Side-chain swaps in a nanobody against a Corynebacterium thioesterase domain-containing protein

Target sequence: MGKKGKLDALLEASVENGFDSSLNLNYVSVEQDEVRAAITIDSSLWQPAGIVHGGVFCSIVESVASAGATAWVLENSTERAFVGIANTTDFFRSVRDGGLTAIGRPLHQGRRTQVWSVEVFARDILVARGTLRGQNIRRG

Starting nanobody sequence: QVQLVESGGGLVQAGGSLRLSCAASGSIASYTVVGWYRQAPGKQRELVAAILIDETTYYADSVKGRFTLSRDNAKNTVYLQMNSLKPEDTAVYYCNVRYKESYWGQGTQVTVSS

Predicted starting complex, target first:
Amino acid sequence: MGKKGKLDALLEASVENGFDSSLNLNYVSVEQDEVRAAITIDSSLWQPAGIVHGGVFCSIVESVASAGATAWVLENSTERAFVGIANTTDFFRSVRDGGLTAIGRPLHQGRRTQVWSVEVFARDILVARGTLRGQNIRRG
Amino acid sequence: QVQLVESGGGLVQAGGSLRLSCAASGSIASYTVVGWYRQAPGKQRELVAAILIDETTYYADSVKGRFTLSRDNAKNTVYLQMNSLKPEDTAVYYCNVRYKESYWGQGTQVTVSS
């Protein structure tokens, strides 16, 4: 596969057969400077009290930021791959049903390090926000 | 299982308008993403416009202000109103719905002449 073809195939496989599928996460667009995704909430995402598990928001942050960071690496440093190092996610509101929209944007994109901010919305209300810091490491 | 059939494509002069329709064989109300993608010759498929599960609508920057996406859930139909068409809008336009799985129509050709 070509560089962009490998990214597209990877993201499609992740949505259909990987952990993103377990999150009901569907990418709307993936660019090196912005990622948008939508998530349908069902009971598989709940914690025991019947609201979305906090770990779901952490996982959305991880996936969305990693997708954008990978898109950047494929355009700017083909000998490297992005790996997440630290994920810090704040939860502002509980959510039970409906859908979530996630928007990721870079705060920093360097040779060795990227930092991404991801905001998660229920309709137009910010319900969670996280930062993923990671590294662009040489492909083994 | 959902089947999607696009219609409304054709040849149009630059500055003109077209309205695309996508008829679905079943309900599309519960899909996470419902929308239109397009593919020009020699290029990869790209997003044009989508309606998301929370009813938010997203448009590619290249079409904002010119294209309008709408949905009629009672008719299981998605529409794309395309105004102020440009030659660079020439492509095959595909209807798409996604949740756990992705379903695509066969596509409809839009050709915008100078």

The site centred on the target's strand residues Asn26 to Ser29 and Arg36 to Thr40, with neighbouring loops. Nanobody Leu47, Leu52 and Tyr58 surrounded target Val28, while CDR1 and CDR3 met the polar surface around target Asn26. Numbering is sequential along each chain and follows no antibody scheme. All structures were predicted, and all binding outcomes were computed from their interfaces rather than measured. Each design was compared with the best so far, called the baseline.

1. Tyr59Trp in CDR2 left predicted binding essentially unchanged and was not kept. Neither aromatic residue made a steady contact with the target.

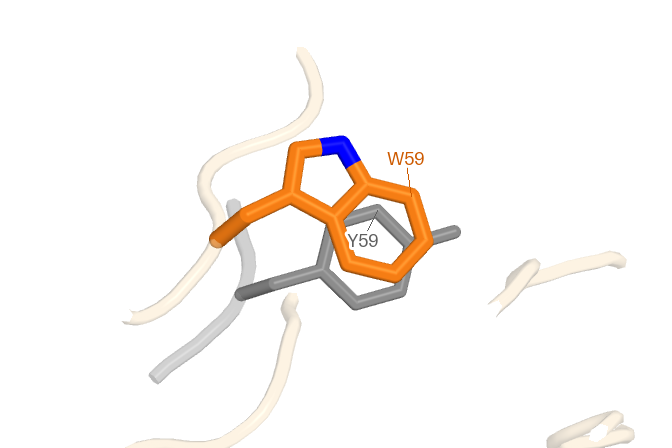
Tyr59Trp, with the old side chain gray and the new one orange; target residues, blue in close-ups, are too distant to appear here. Only one of the repeated predictions is pictured each time, with dashes for its possible hydrogen bonds; a bond that most other predictions lack is treated as absent in the text.

2. Tyr58Gln in CDR2 and Tyr99Lys in CDR3 together raised predicted affinity, and this design became the baseline. Tyr58 had rested against target Val28 and Arg36, whereas Gln58 hydrogen-bonded to Arg36, a natural donor for an amide oxygen. Lys99 kept the backbone hydrogen bond to target Asn26 but gave up the tyrosine's contacts with Asn24, Thr40 and Asp42. Nanobody Asp54, Thr56 and Lys100 also gained contacts. Neither swap could be credited alone.

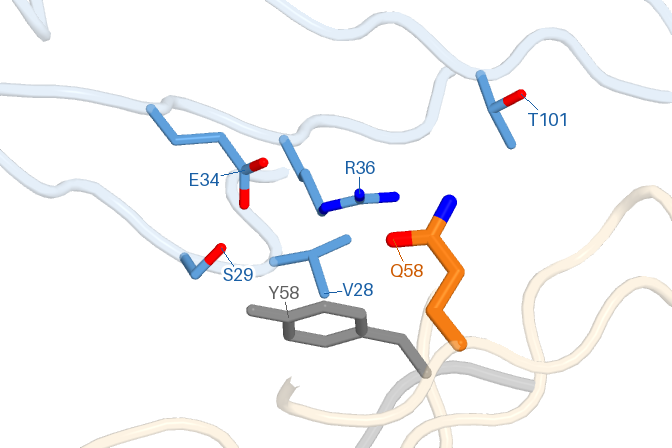
Tyr58Gln, with target Val28, Ser29, Glu34, Arg36 and Thr101.

3. Glu101Gln in CDR3 was predicted to be neutral and was not retained. Neither residue engaged the target steadily, which may explain why removing the charge mattered little.

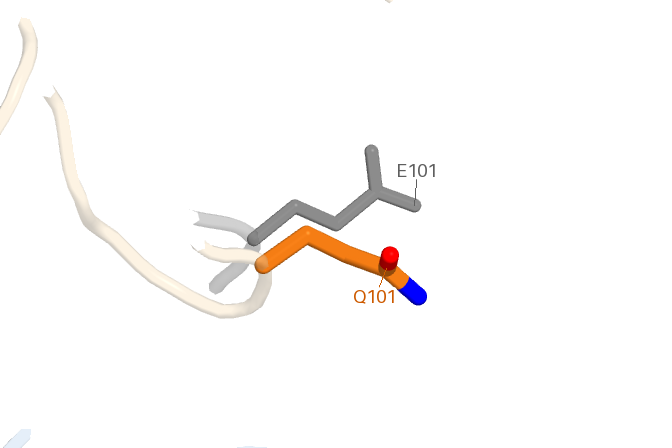
Glu101Gln, with no target residue near enough to be drawn.

4. A design combining Thr32Lys in CDR1 with Gln58Trp scored far below the baseline. Thr32 had nestled against target Asn26, Ala38 and Ile39 while hydrogen-bonding to Thr40, and Gln58 had bonded to target Arg36. The variant could not be placed reliably on the target. Either larger side chain might have disrupted the fit.

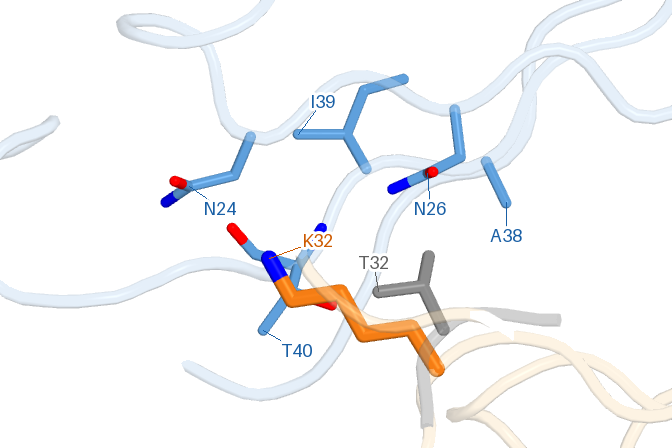
Thr32Lys laid onto the baseline pose, with target Asn24, Asn26, Ala38, Ile39 and Thr40.

5. With Thr32Asn and the CDR2 swap Glu55Gly, predicted affinity fell sharply. Asn32 still hydrogen-bonded to target Thr40 and reached the Asn24 backbone, but no longer touched Ala38 or Ile39. Gly55 lost the glutamate's salt bridge to target Arg123, and nanobody Lys100 lost a hydrogen bond to target Ser21. Poorer packing, lost charge pairing or a more flexible loop could each have contributed.

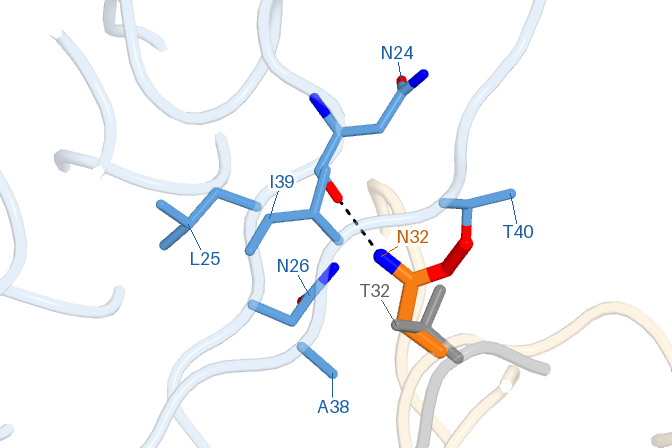
Thr32Asn, with target Asn24, Asn26, Ala38, Ile39 and Thr40.

6. Asp54Glu in CDR2, paired with Arg98Asn in CDR3, was predicted to impair binding. The longer Glu54 exchanged a hydrogen bond to the backbone of target Arg123 for a salt bridge with its side chain, while nanobody Glu55 and Thr56 lost their contacts with that arginine. Asn98 preserved the bond that Arg98 had made to the target Tyr27 backbone. Glu54 may have displaced its neighbours, although its effect was not isolated.

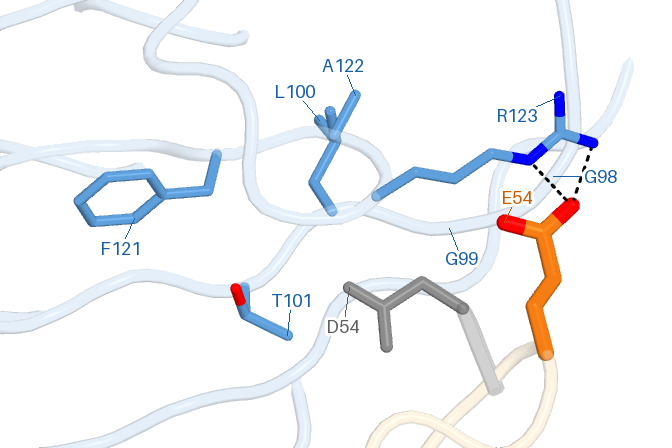
Asp54Glu, with target Gly98, Gly99, Thr101 and Arg123.

7. Leu52Gln and Glu55Leu, both in CDR2, greatly reduced predicted binding. Leu52 had covered target Val28, Ala38 and Thr101, of which Gln52 retained only Ala38. Leu55 could not form the salt bridge to target Arg123, and nanobody Asp54 and Lys100 lost hydrogen bonds. Both swaps plausibly mismatched the surface, one putting an amide on a largely nonpolar patch and the other removing an acid beside an arginine.

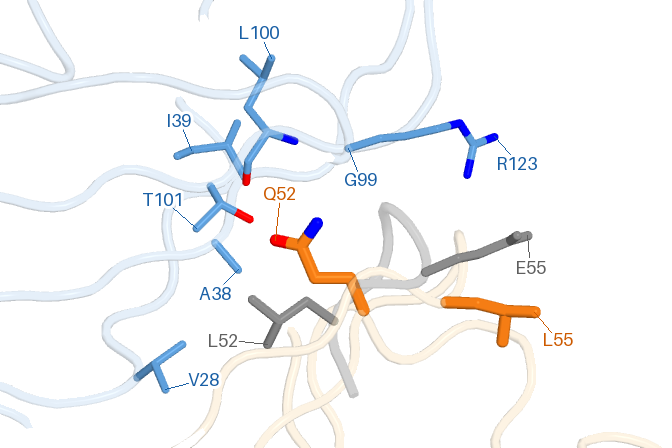
Leu52Gln and Glu55Leu, with target Val28, Ala38, Thr101 and Arg123.

8. Ala50Ile in CDR2 was predicted to be strongly deleterious. Alanine had only grazed target Val28, and isoleucine made fuller contact. However, nanobody Gln44 and Leu47 parted from target Lys4 and Ser29, respectively, and the Glu55 salt bridge to target Arg123 disappeared. These scattered losses suggested that the added bulk shifted the whole nanobody.

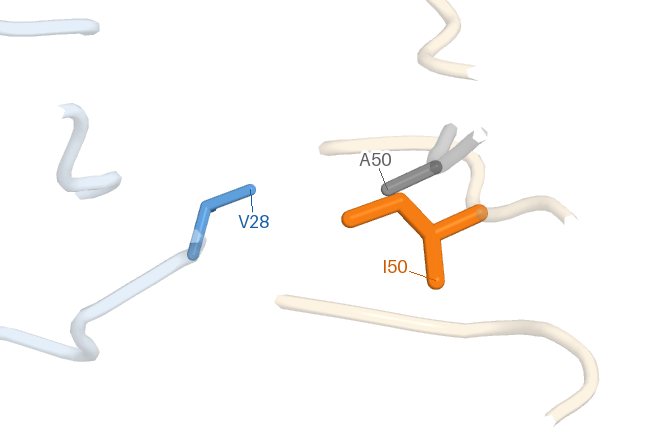
Ala50Ile, with target Val28.

9. Thr32Arg with Arg98Lys scored about level with the baseline, which was retained. Arg32 lay against target Asn24, Asn26 and Thr40 and hydrogen-bonded to Asn26, leaving Ala38 and Ile39. Lys98 lost the bond to the target Tyr27 backbone. In CDR2, Tyr59 gained a backbone hydrogen bond to target Arg36, while Leu52, Asp54 and Glu55 lost contacts. A long, positive residue at position 32 was thus tolerated in this pairing, so size and charge there could not by themselves explain design 4.

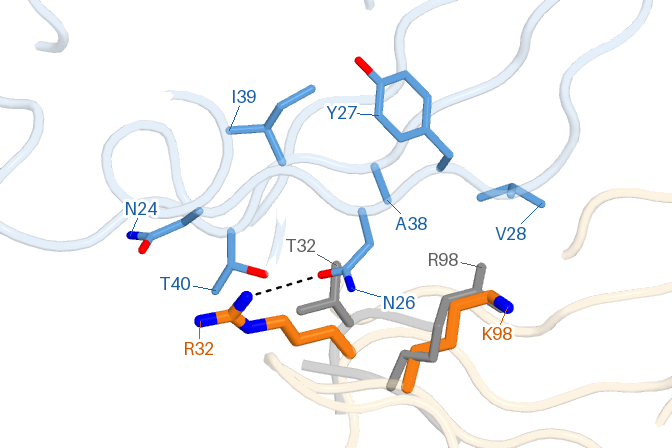
Thr32Arg and Arg98Lys, with target Asn24, Asn26, Tyr27 and Thr40.

10. Tyr59Trp and Glu101Gln together improved predicted binding, and both were carried forward. Unlike the baseline's tyrosine, Trp59 made a backbone hydrogen bond to target Arg36. Position 101 still had no steady partner, and nanobody Glu55 lost its salt bridge. The contacts did not explain why two individually neutral swaps helped in combination.

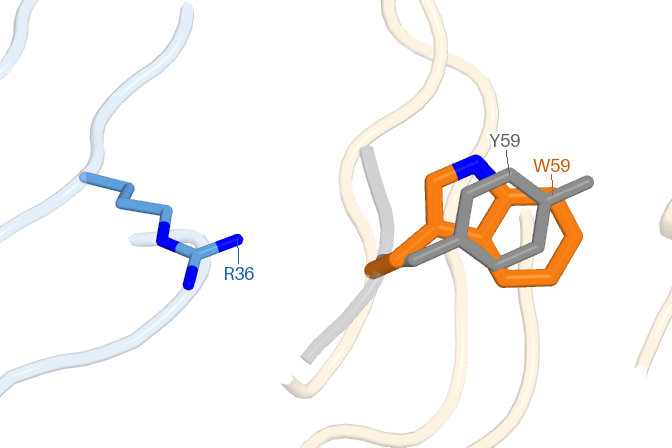
Tyr59Trp, with target Arg36.

11. Arg98Lys alone scored above the baseline and replaced it. Arginine had hydrogen-bonded to the target Tyr27 backbone, whereas lysine lay against Asn26. Nanobody Val33 gained contact with target Val28, and Glu55 recovered its salt bridge to target Arg123. The slimmer side chain may have let the interface settle while preserving positive charge, although design 9, with Arg32 and a different background, had shown no net gain.

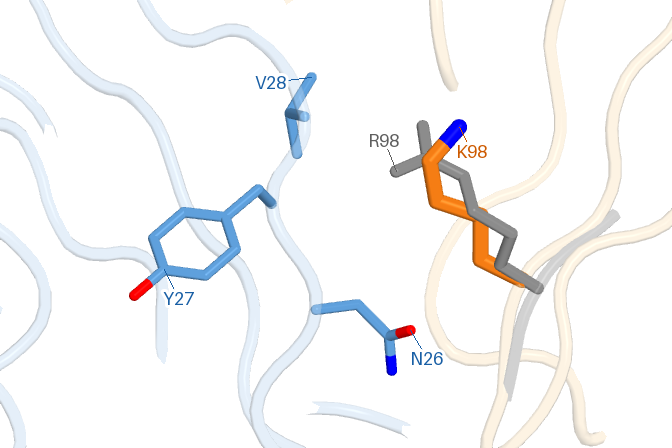
Arg98Lys, with target Asn26, Tyr27 and Val28.

12. After the swap Ala50Lys, predicted affinity fell steeply. No dependable binding arrangement emerged, so new contacts could not be assigned. A long, charged side chain probably suited neither the limited space around the alanine nor the nonpolar target Val28 beside it.

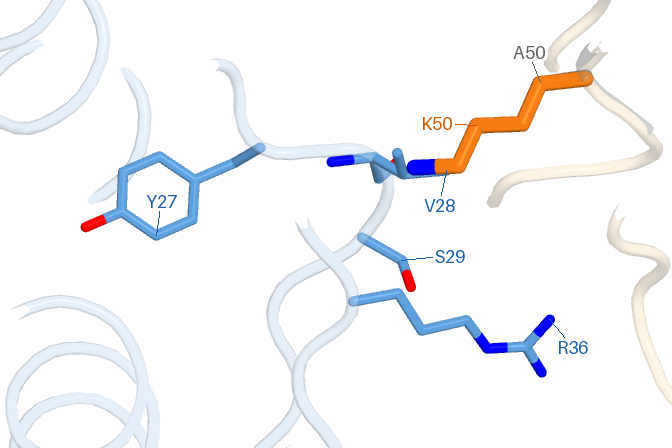
Ala50Lys laid onto the baseline pose, with target Tyr27, Val28, Ser29 and Arg36.

13. Gln58Leu reduced predicted binding. Leucine touched target Val28 and Arg36 but could not reproduce glutamine's hydrogen bond to the arginine. Nanobody Leu52 also parted from target Val28, and Glu55 from target Arg123. Consistent with design 2, this suggested that a well-placed acceptor served position 58 better than extra nonpolar contact.

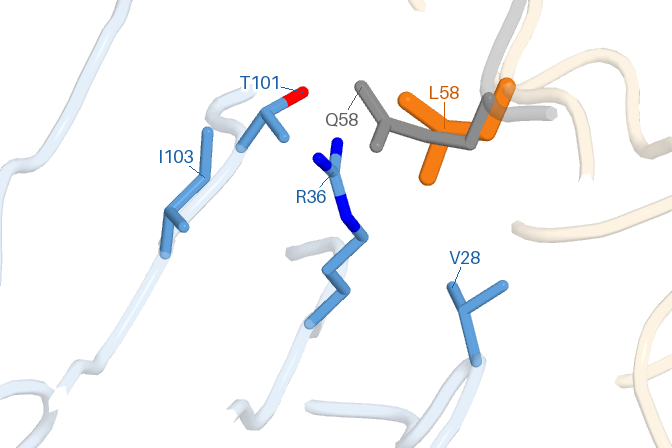
Gln58Leu, with target Val28, Arg36, Thr101 and Ile103.

14. Val33Tyr in CDR1 was predicted to impair binding severely. Valine had sat against target Val28, whereas the tyrosine variant had no reliable placement. The ring was probably too large for that space.

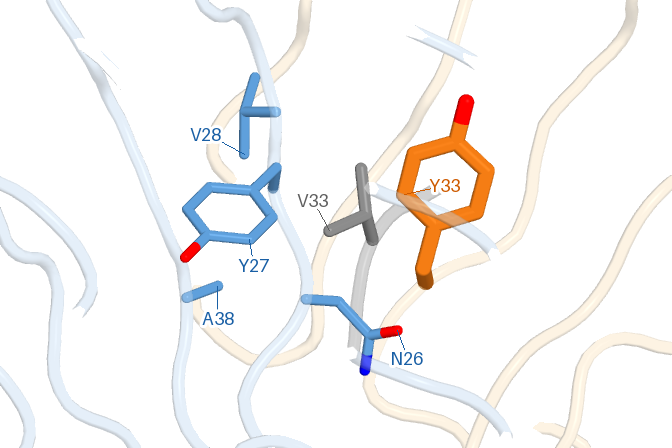
Val33Tyr, with target Asn26, Tyr27, Val28 and Ala38.

15. The Ala50Tyr design scored far below the baseline. Tyrosine contacted target Val28 more fully than alanine had, but nanobody Leu52 left target Val28, Ala38 and Thr101 for Gly99. Branched, charged and aromatic replacements at position 50 had all fared badly, pointing to size as the likely common cause.

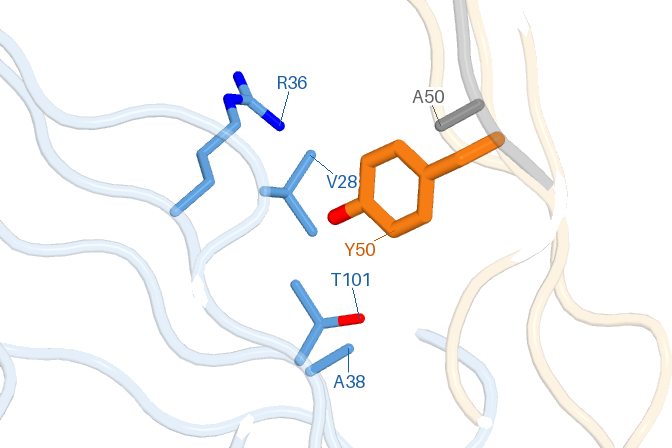
Ala50Tyr, with target Val28, Arg36, Ala38 and Thr101.

Design 11 was the best overall, carrying Tyr58Gln, Tyr59Trp, Arg98Lys, Tyr99Lys and Glu101Gln. It scored far above the starting nanobody. In its confidently modelled interface, Gln101 also hydrogen-bonded to target Glu16.

Final nanobody sequence: QVQLVESGGGLVQAGGSLRLSCAASGSIASYTVVGWYRQAPGKQRELVAAILIDETTQWADSVKGRFTLSRDNAKNTVYLQMNSLKPEDTAVYYCNVKKKQSYWGQGTQVTVSS

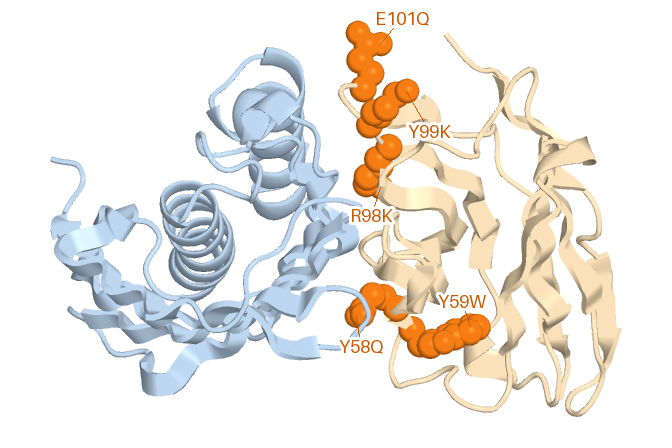
The final complex, with the target pale blue, the nanobody pale orange and side chains differing from the start as orange spheres.

The predictions favored a closely fitted nonpolar centre, with nanobody Val33, Tyr37, Leu47 and Leu52 around target Val28 and a small alanine at position 50. Around it they favored polar partners: Gln58 and the Trp59 backbone for target Arg36, Thr32 for target Thr40, and acidic Asp54 and Glu55 for target Arg123, although the salt bridge was not essential to every gain. In CDR3, Lys98 and the Lys99 backbone met target Asn26, and Lys100 bonded to target Ser21. Trp59 and Gln101 were favored only as a pair. The clearest changes to avoid were added bulk at position 50, a large ring at 33 and a nonpolar replacement for Gln58. Paired swaps also argued, less directly, against making position 52 polar or removing the acid at 55.